The starting design was a nanobody modelled against a largely helical face of a reactive intermediate/imine deaminase from Pseudomonadota.

Target sequence: MKYKTVNKEKKNTPYSDAVEIGDFIQFSGMLGLGENGLVDGGVEAETHQIFKNLKDGLNYYDLDYSNVVKSLVMLKNMDDFPKFNEIYVSYFNEPLPVRSSFGVTDLAMGGCVEIEFLAHK

Starting nanobody: EVQLVESGGGLVQPGGSLTLSCAASGFTVSDENMAWYRQAPGKKRELVAGIIDIGKTYYMDSVKGRFTISRDNAKNSVYLQMNSLRAEDTAVYYCAAFVDEDNTWKLYWGQGTLVTVSS

Residues are numbered sequentially along each chain, not by an antibody scheme. Binder residues Asn33, Tyr58, Phe98 and Trp105 gathered around target His48. CDR3 followed that helix and reached the loop at target Glu35, while CDR2 and the nearby framework covered the target from Lys83 to Asn93. Nothing was measured; all structures and effects on binding were computed. Each variant was made from the best design so far, called the reference.

## Variant 1: F98L and D100S

Binder Phe98 rested against target Ala45 and His48, and binder Asp100 formed a salt bridge with target Lys52. In the model, the substitutions made the binder far less sticky, and no reliable pose emerged. Losing the ring, the charge or both could have been responsible.

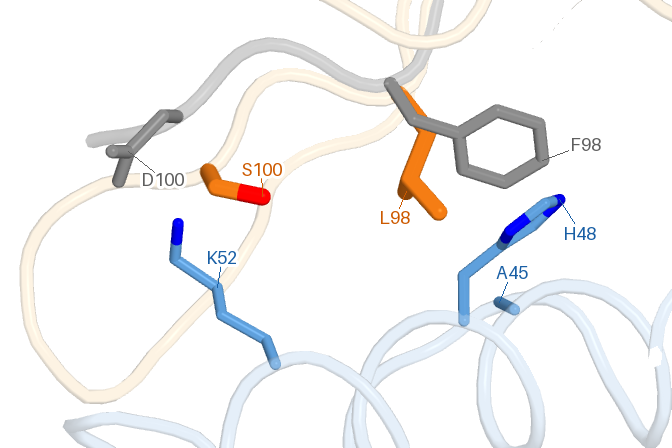
F98L and D100S laid onto the reference pose, with old side chains gray, new ones orange, and target Ala45, His48 and Lys52 blue. Each close-up shows one of several predicted models, with close polar atoms joined by dashes; some don't hold up in repeat predictions, and the text doesn't count them.

## Variant 2: I52L

Ile52 in CDR2 lay against target Tyr91. Predicted affinity after I52L was greatly reduced. The binder could not be placed with confidence, but since leucine is similarly hydrophobic, side-chain shape probably mattered.

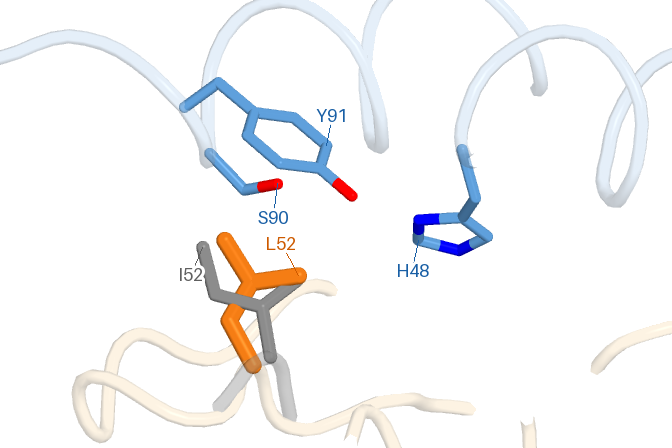
I52L beside target His48, Ser90 and Tyr91.

## Variant 3: F98Y and T104D

In CDR3, Phe98 contacted target Ala45 and His48, while Thr104 touched target Gly34 and hydrogen-bonded to the Glu35 backbone. Relative to the reference, the pair was predicted to strongly disfavor complex formation. The new contacts were uncertain, though an aspartate might have been repelled by target Glu35.

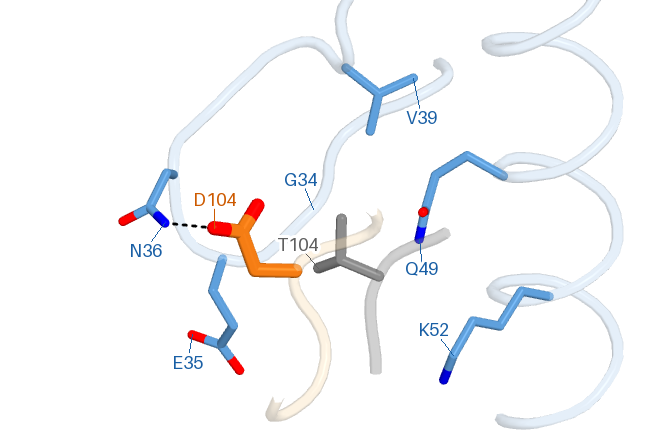
T104D near target Gly34, Glu35 and Val39.

## Variant 4: D102N and T104D

Binder Asp102 and Thr104 both met the target loop at Glu35. With these substitutions, computed binding came out much weaker than for the reference, without a dependable pose. T104D, shared with the previous variant, was a suspect, although it had not been isolated.

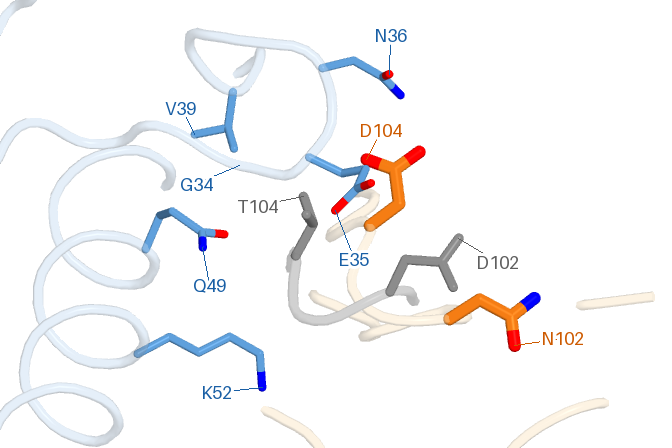
D102N and T104D laid onto the reference pose near target Gly34 and Glu35.

## Variant 5: F98Y

This substitution added a hydroxyl to the binder ring lying over target Ala45 and His48. It rendered the modelled binder stickier, and the variant became the reference. Tyr98 kept the same partners, so the contacts did not explain the gain. The result did implicate T104D in variant 3.

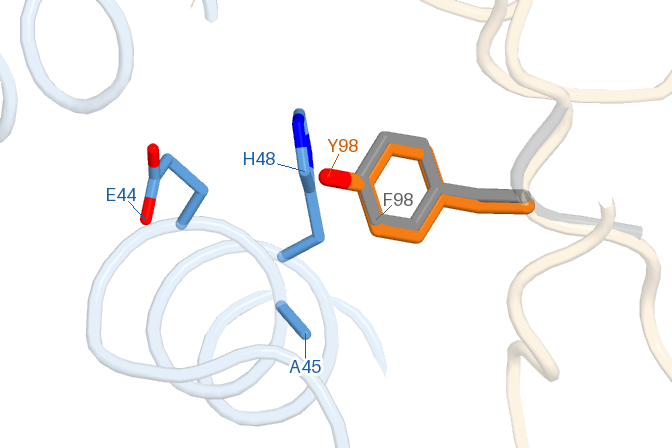
F98Y beside target Glu44, Ala45 and His48.

## Variant 6: Y59A and N103I

Tyr59 in CDR2 only grazed target Glu86. Asn103 in CDR3 leaned on target Lys52 and hydrogen-bonded to Asp56 and, through its own backbone, Gln49. Predicted affinity fell sharply, leaving no trustworthy pose. Isoleucine's side chain cannot hydrogen-bond to target Asp56, a plausible cause, though Y59A may have contributed.

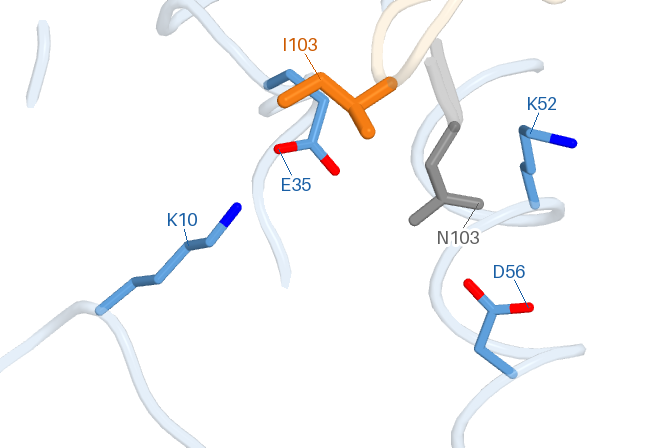
N103I laid onto the reference pose near target Lys52 and Asp56.

## Variant 7: D100S and L107N

In CDR3, Asp100 paired with target Lys52, and Leu107 brushed target Asp40 and Gly41. The substitutions seemed, in the calculation, to weigh heavily against complex formation. No clear pose was found, but loss of the salt bridge was again a likely factor.

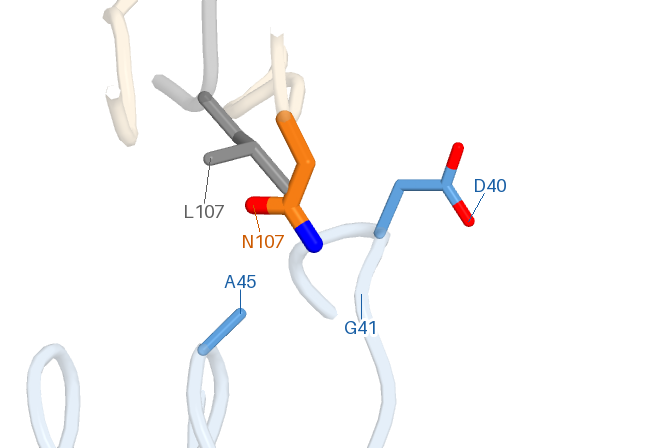
L107N near target Asp40, Gly41 and Ala45.

## Variant 8: Y98W

Binder Tyr98 sat against target Ala45 and His48. With Y98W, predicted binding came out weaker than for the reference. Tryptophan reached the same residues, so the contacts offered no explanation; its larger ring may have fitted less well.

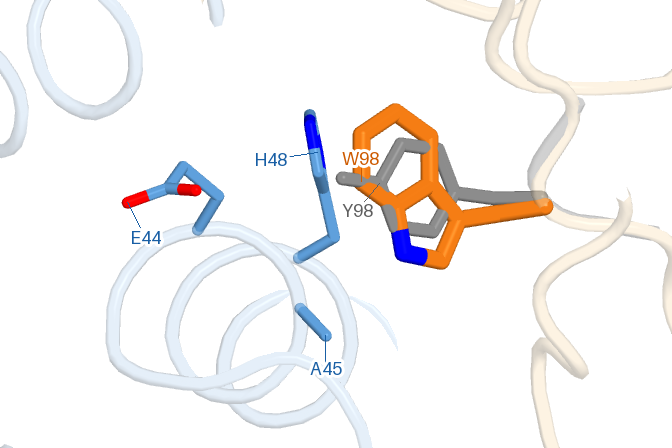
Y98W beside target Glu44, Ala45 and His48.

## Variant 9: I52S and Y59H

Binder Ile52 nestled against target Ser90 and Tyr91, whereas binder Tyr59 scarcely reached target Glu86. The pair left the modelled binder far less sticky and its placement unresolved. Small, polar serine probably could not replace isoleucine's packing, although the two effects were not separated.

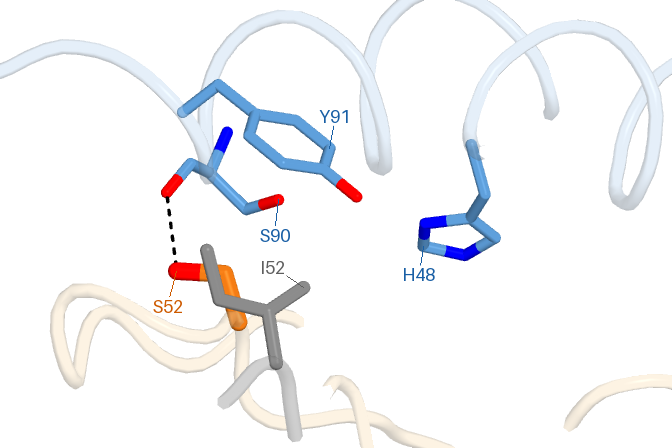
I52S beside target His48, Ser90 and Tyr91.

## Variant 10: D53S and Y59D

In CDR2, Asp53 had no consistent partner, and Tyr59 lay just within reach of target Glu86. Expected affinity after both substitutions was much lower. With no reliable structure, repulsion between the new aspartate and target Glu86 was only a conjecture.

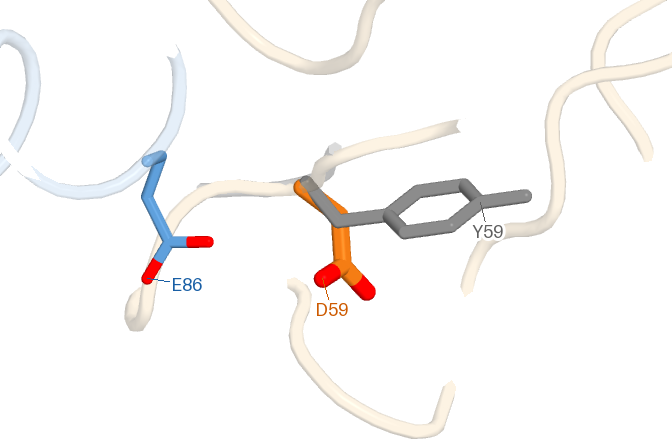
Y59D near target Glu86.

## Variant 11: Y59N and D102N

Binder Tyr59 skimmed target Glu86, and binder Asp102 pressed against target Glu35. The pair was predicted to favor complex formation, and both substitutions joined F98Y in the reference.

Asn59 remained marginal, while Asn102 kept its packing and added a hydrogen bond to target Glu35. Binder Trp105 also regained a hydrogen bond to the target His48 backbone. Replacing an acid with a neutral amide beside a glutamate plausibly relieved repulsion, but neither substitution was tried alone.

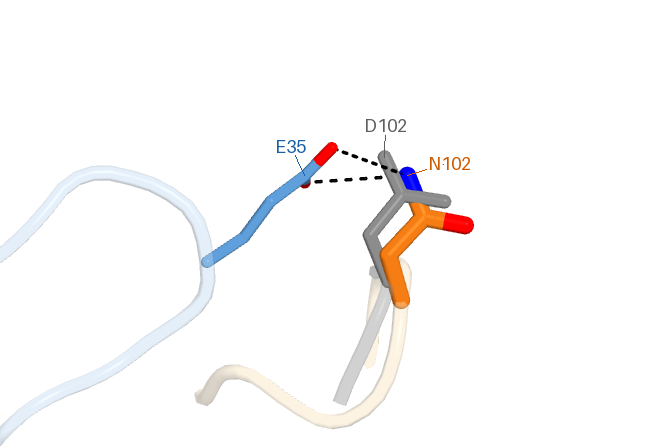
D102N beside target Glu35.

## Variant 12: N103K and T104Y

Binder Asn103 engaged target Gln49, Lys52 and Asp56, and binder Thr104 held the target loop at Gly34 and Glu35. With both replaced, computed binding came out far weaker, and the pose was uncertain. Lysine may have been repelled by target Lys52, or tyrosine may have crowded the loop.

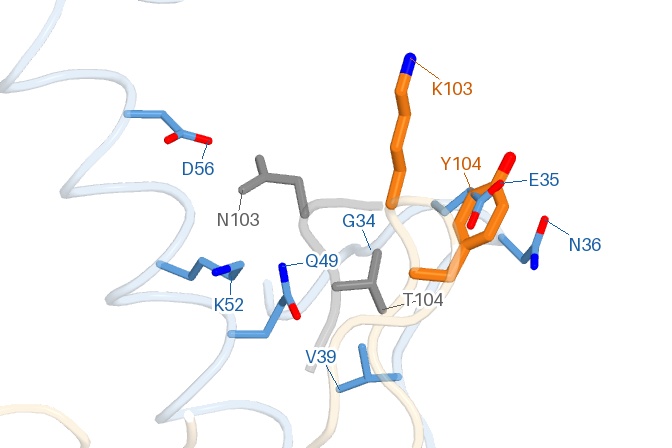
N103K and T104Y laid onto the reference pose near target Gly34, Glu35, Lys52 and Asp56.

## Variant 13: D100Q

Binder Asp100 made both packing contact and a salt bridge with target Lys52. D100Q rendered the binder much less sticky in the prediction. Although no convincing pose remained, this single change to a longer, neutral residue supported a role for the charge pair.

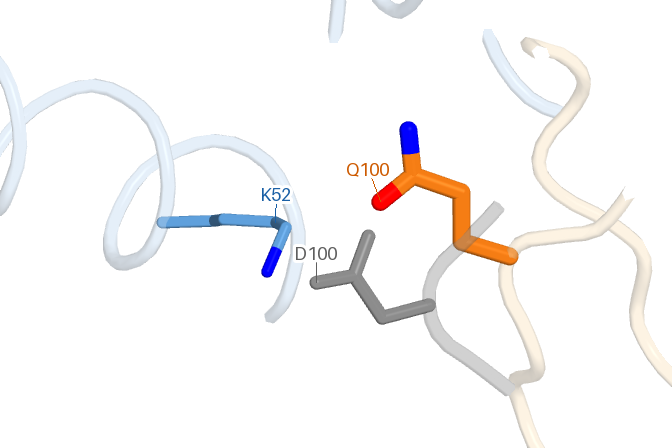
D100Q laid onto the reference pose beside target Lys52.

## Variant 14: Y98H and W105E

Binder Tyr98 covered target Ala45 and His48. Binder Trp105 lay against target His48 and Lys52, hydrogen-bonding to the His48 backbone and, through its own backbone, to Gln49. Predicted affinity after the pair was reduced.

His98 kept the same partners, and Glu105 retained packing and the Gln49 bond while forming a salt bridge with target Lys52. However, binder Tyr58 lost its hold on target His48, and binder Asn102 its hydrogen bond to target Glu35. The new charge pair apparently could not offset these losses.

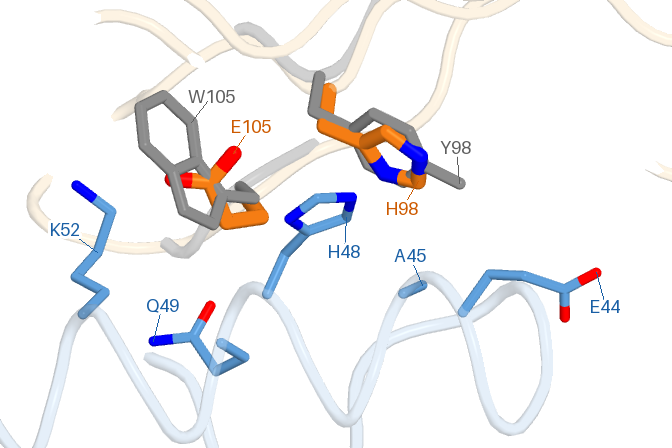
Y98H and W105E near target Ala45, His48, Gln49 and Lys52.

## Variant 15: D53F and I54V

Neither Asp53 nor Ile54 in CDR2 made lasting contact with the target. The substitutions seemed to favor the modelled complex, and both were carried into the reference. Phe53 now lay against target Lys55, Val54 still had no steady partner, and binder Trp105 lost its bond to the target His48 backbone. An aromatic ring along lysine's hydrocarbon stem could explain the gain, though I54V might also have helped.

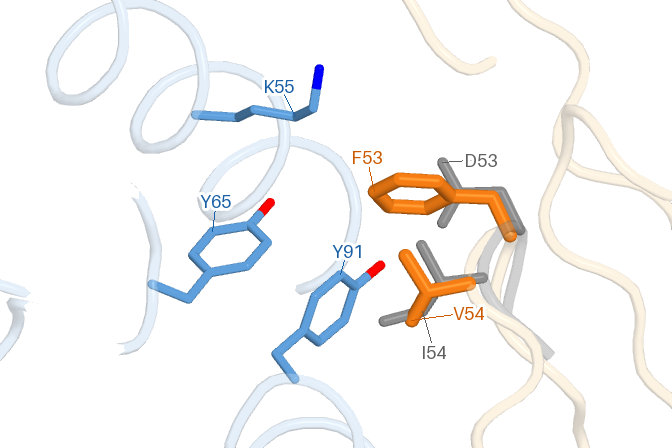
D53F and I54V with target Lys55, Tyr65 and Tyr91.

## Variant 16: W105I

Binder Trp105 touched target His48 and Lys52, and its backbone bonded to target Gln49. With W105I, predicted binding came out about equal to that of the reference, which was retained.

Ile105 kept the backbone bond and packed against target Gln49. Binder Tyr37 and Tyr98 gained contacts with target Glu44, while binder Phe53 lost its packing, and binder Tyr58 and Asn102 their hydrogen bonds. These changes may have roughly cancelled.

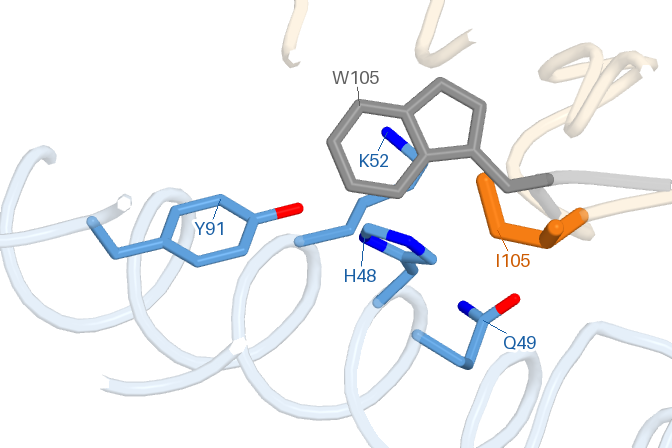
W105I near target His48, Gln49, Lys52 and Tyr91.

## Variant 17: N33Y and Y58Q

Asn33 in CDR1 hydrogen-bonded to target His48 and Tyr91. Tyr58 in CDR2 also bonded to target His48 and lay across Glu86, Ile87 and Ser90. The substitutions made the modelled binder far less sticky, with no settled pose. Added bulk at 33 or the missing ring at 58 could have disrupted this network between the helices.

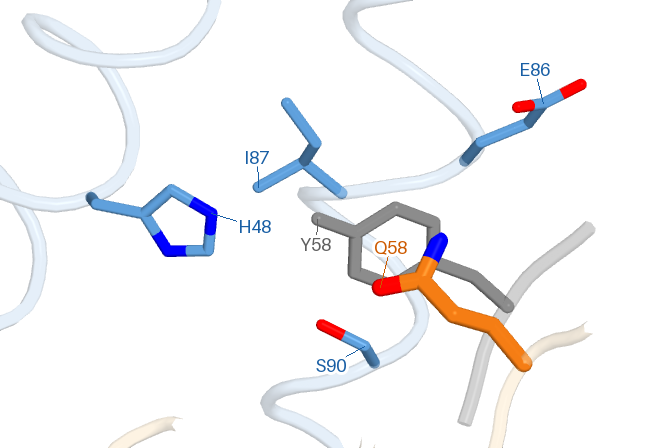
Y58Q near target His48, Glu86, Ile87 and Ser90.

## The final design

Variant 15 was the best overall. It carried D53F, I54V, Y59N, F98Y and D102N, and its predicted binding was far better than that of the start.

Final nanobody: EVQLVESGGGLVQPGGSLTLSCAASGFTVSDENMAWYRQAPGKKRELVAGIIFVGKTYNMDSVKGRFTISRDNAKNSVYLQMNSLRAEDTAVYYCAAYVDENNTWKLYWGQGTLVTVSS

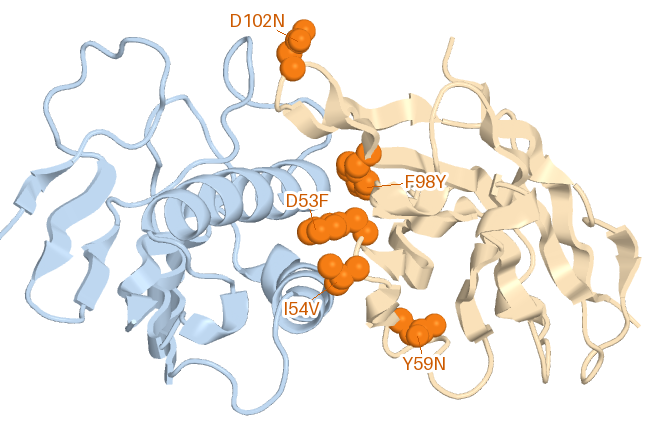
The final complex, with the target pale blue, the binder pale orange, and side chains that differ from the start as orange spheres.

The predictions favored a binder that surrounded target His48 and paired an acid with target Lys52. In the binder, that meant tyrosine at 98, ahead of phenylalanine or tryptophan, and aspartate at 100, with isoleucine at 52 against target Tyr91. Evidence from paired substitutions, which is less certain, supported keeping Asn33, Tyr58, Asn103 and Thr104 for their hydrogen bonds and packing. It also favored a neutral amide at 102 beside target Glu35 and an aromatic ring at 53 beside target Lys55. Binder position 105 accepted tryptophan or isoleucine, both preserving its backbone bond.

The predictions argued against neutralizing binder Asp100 or reshaping Ile52, even conservatively. More tentatively, they disfavored acids at binder positions 59 and 104, close to target Glu86 and Glu35.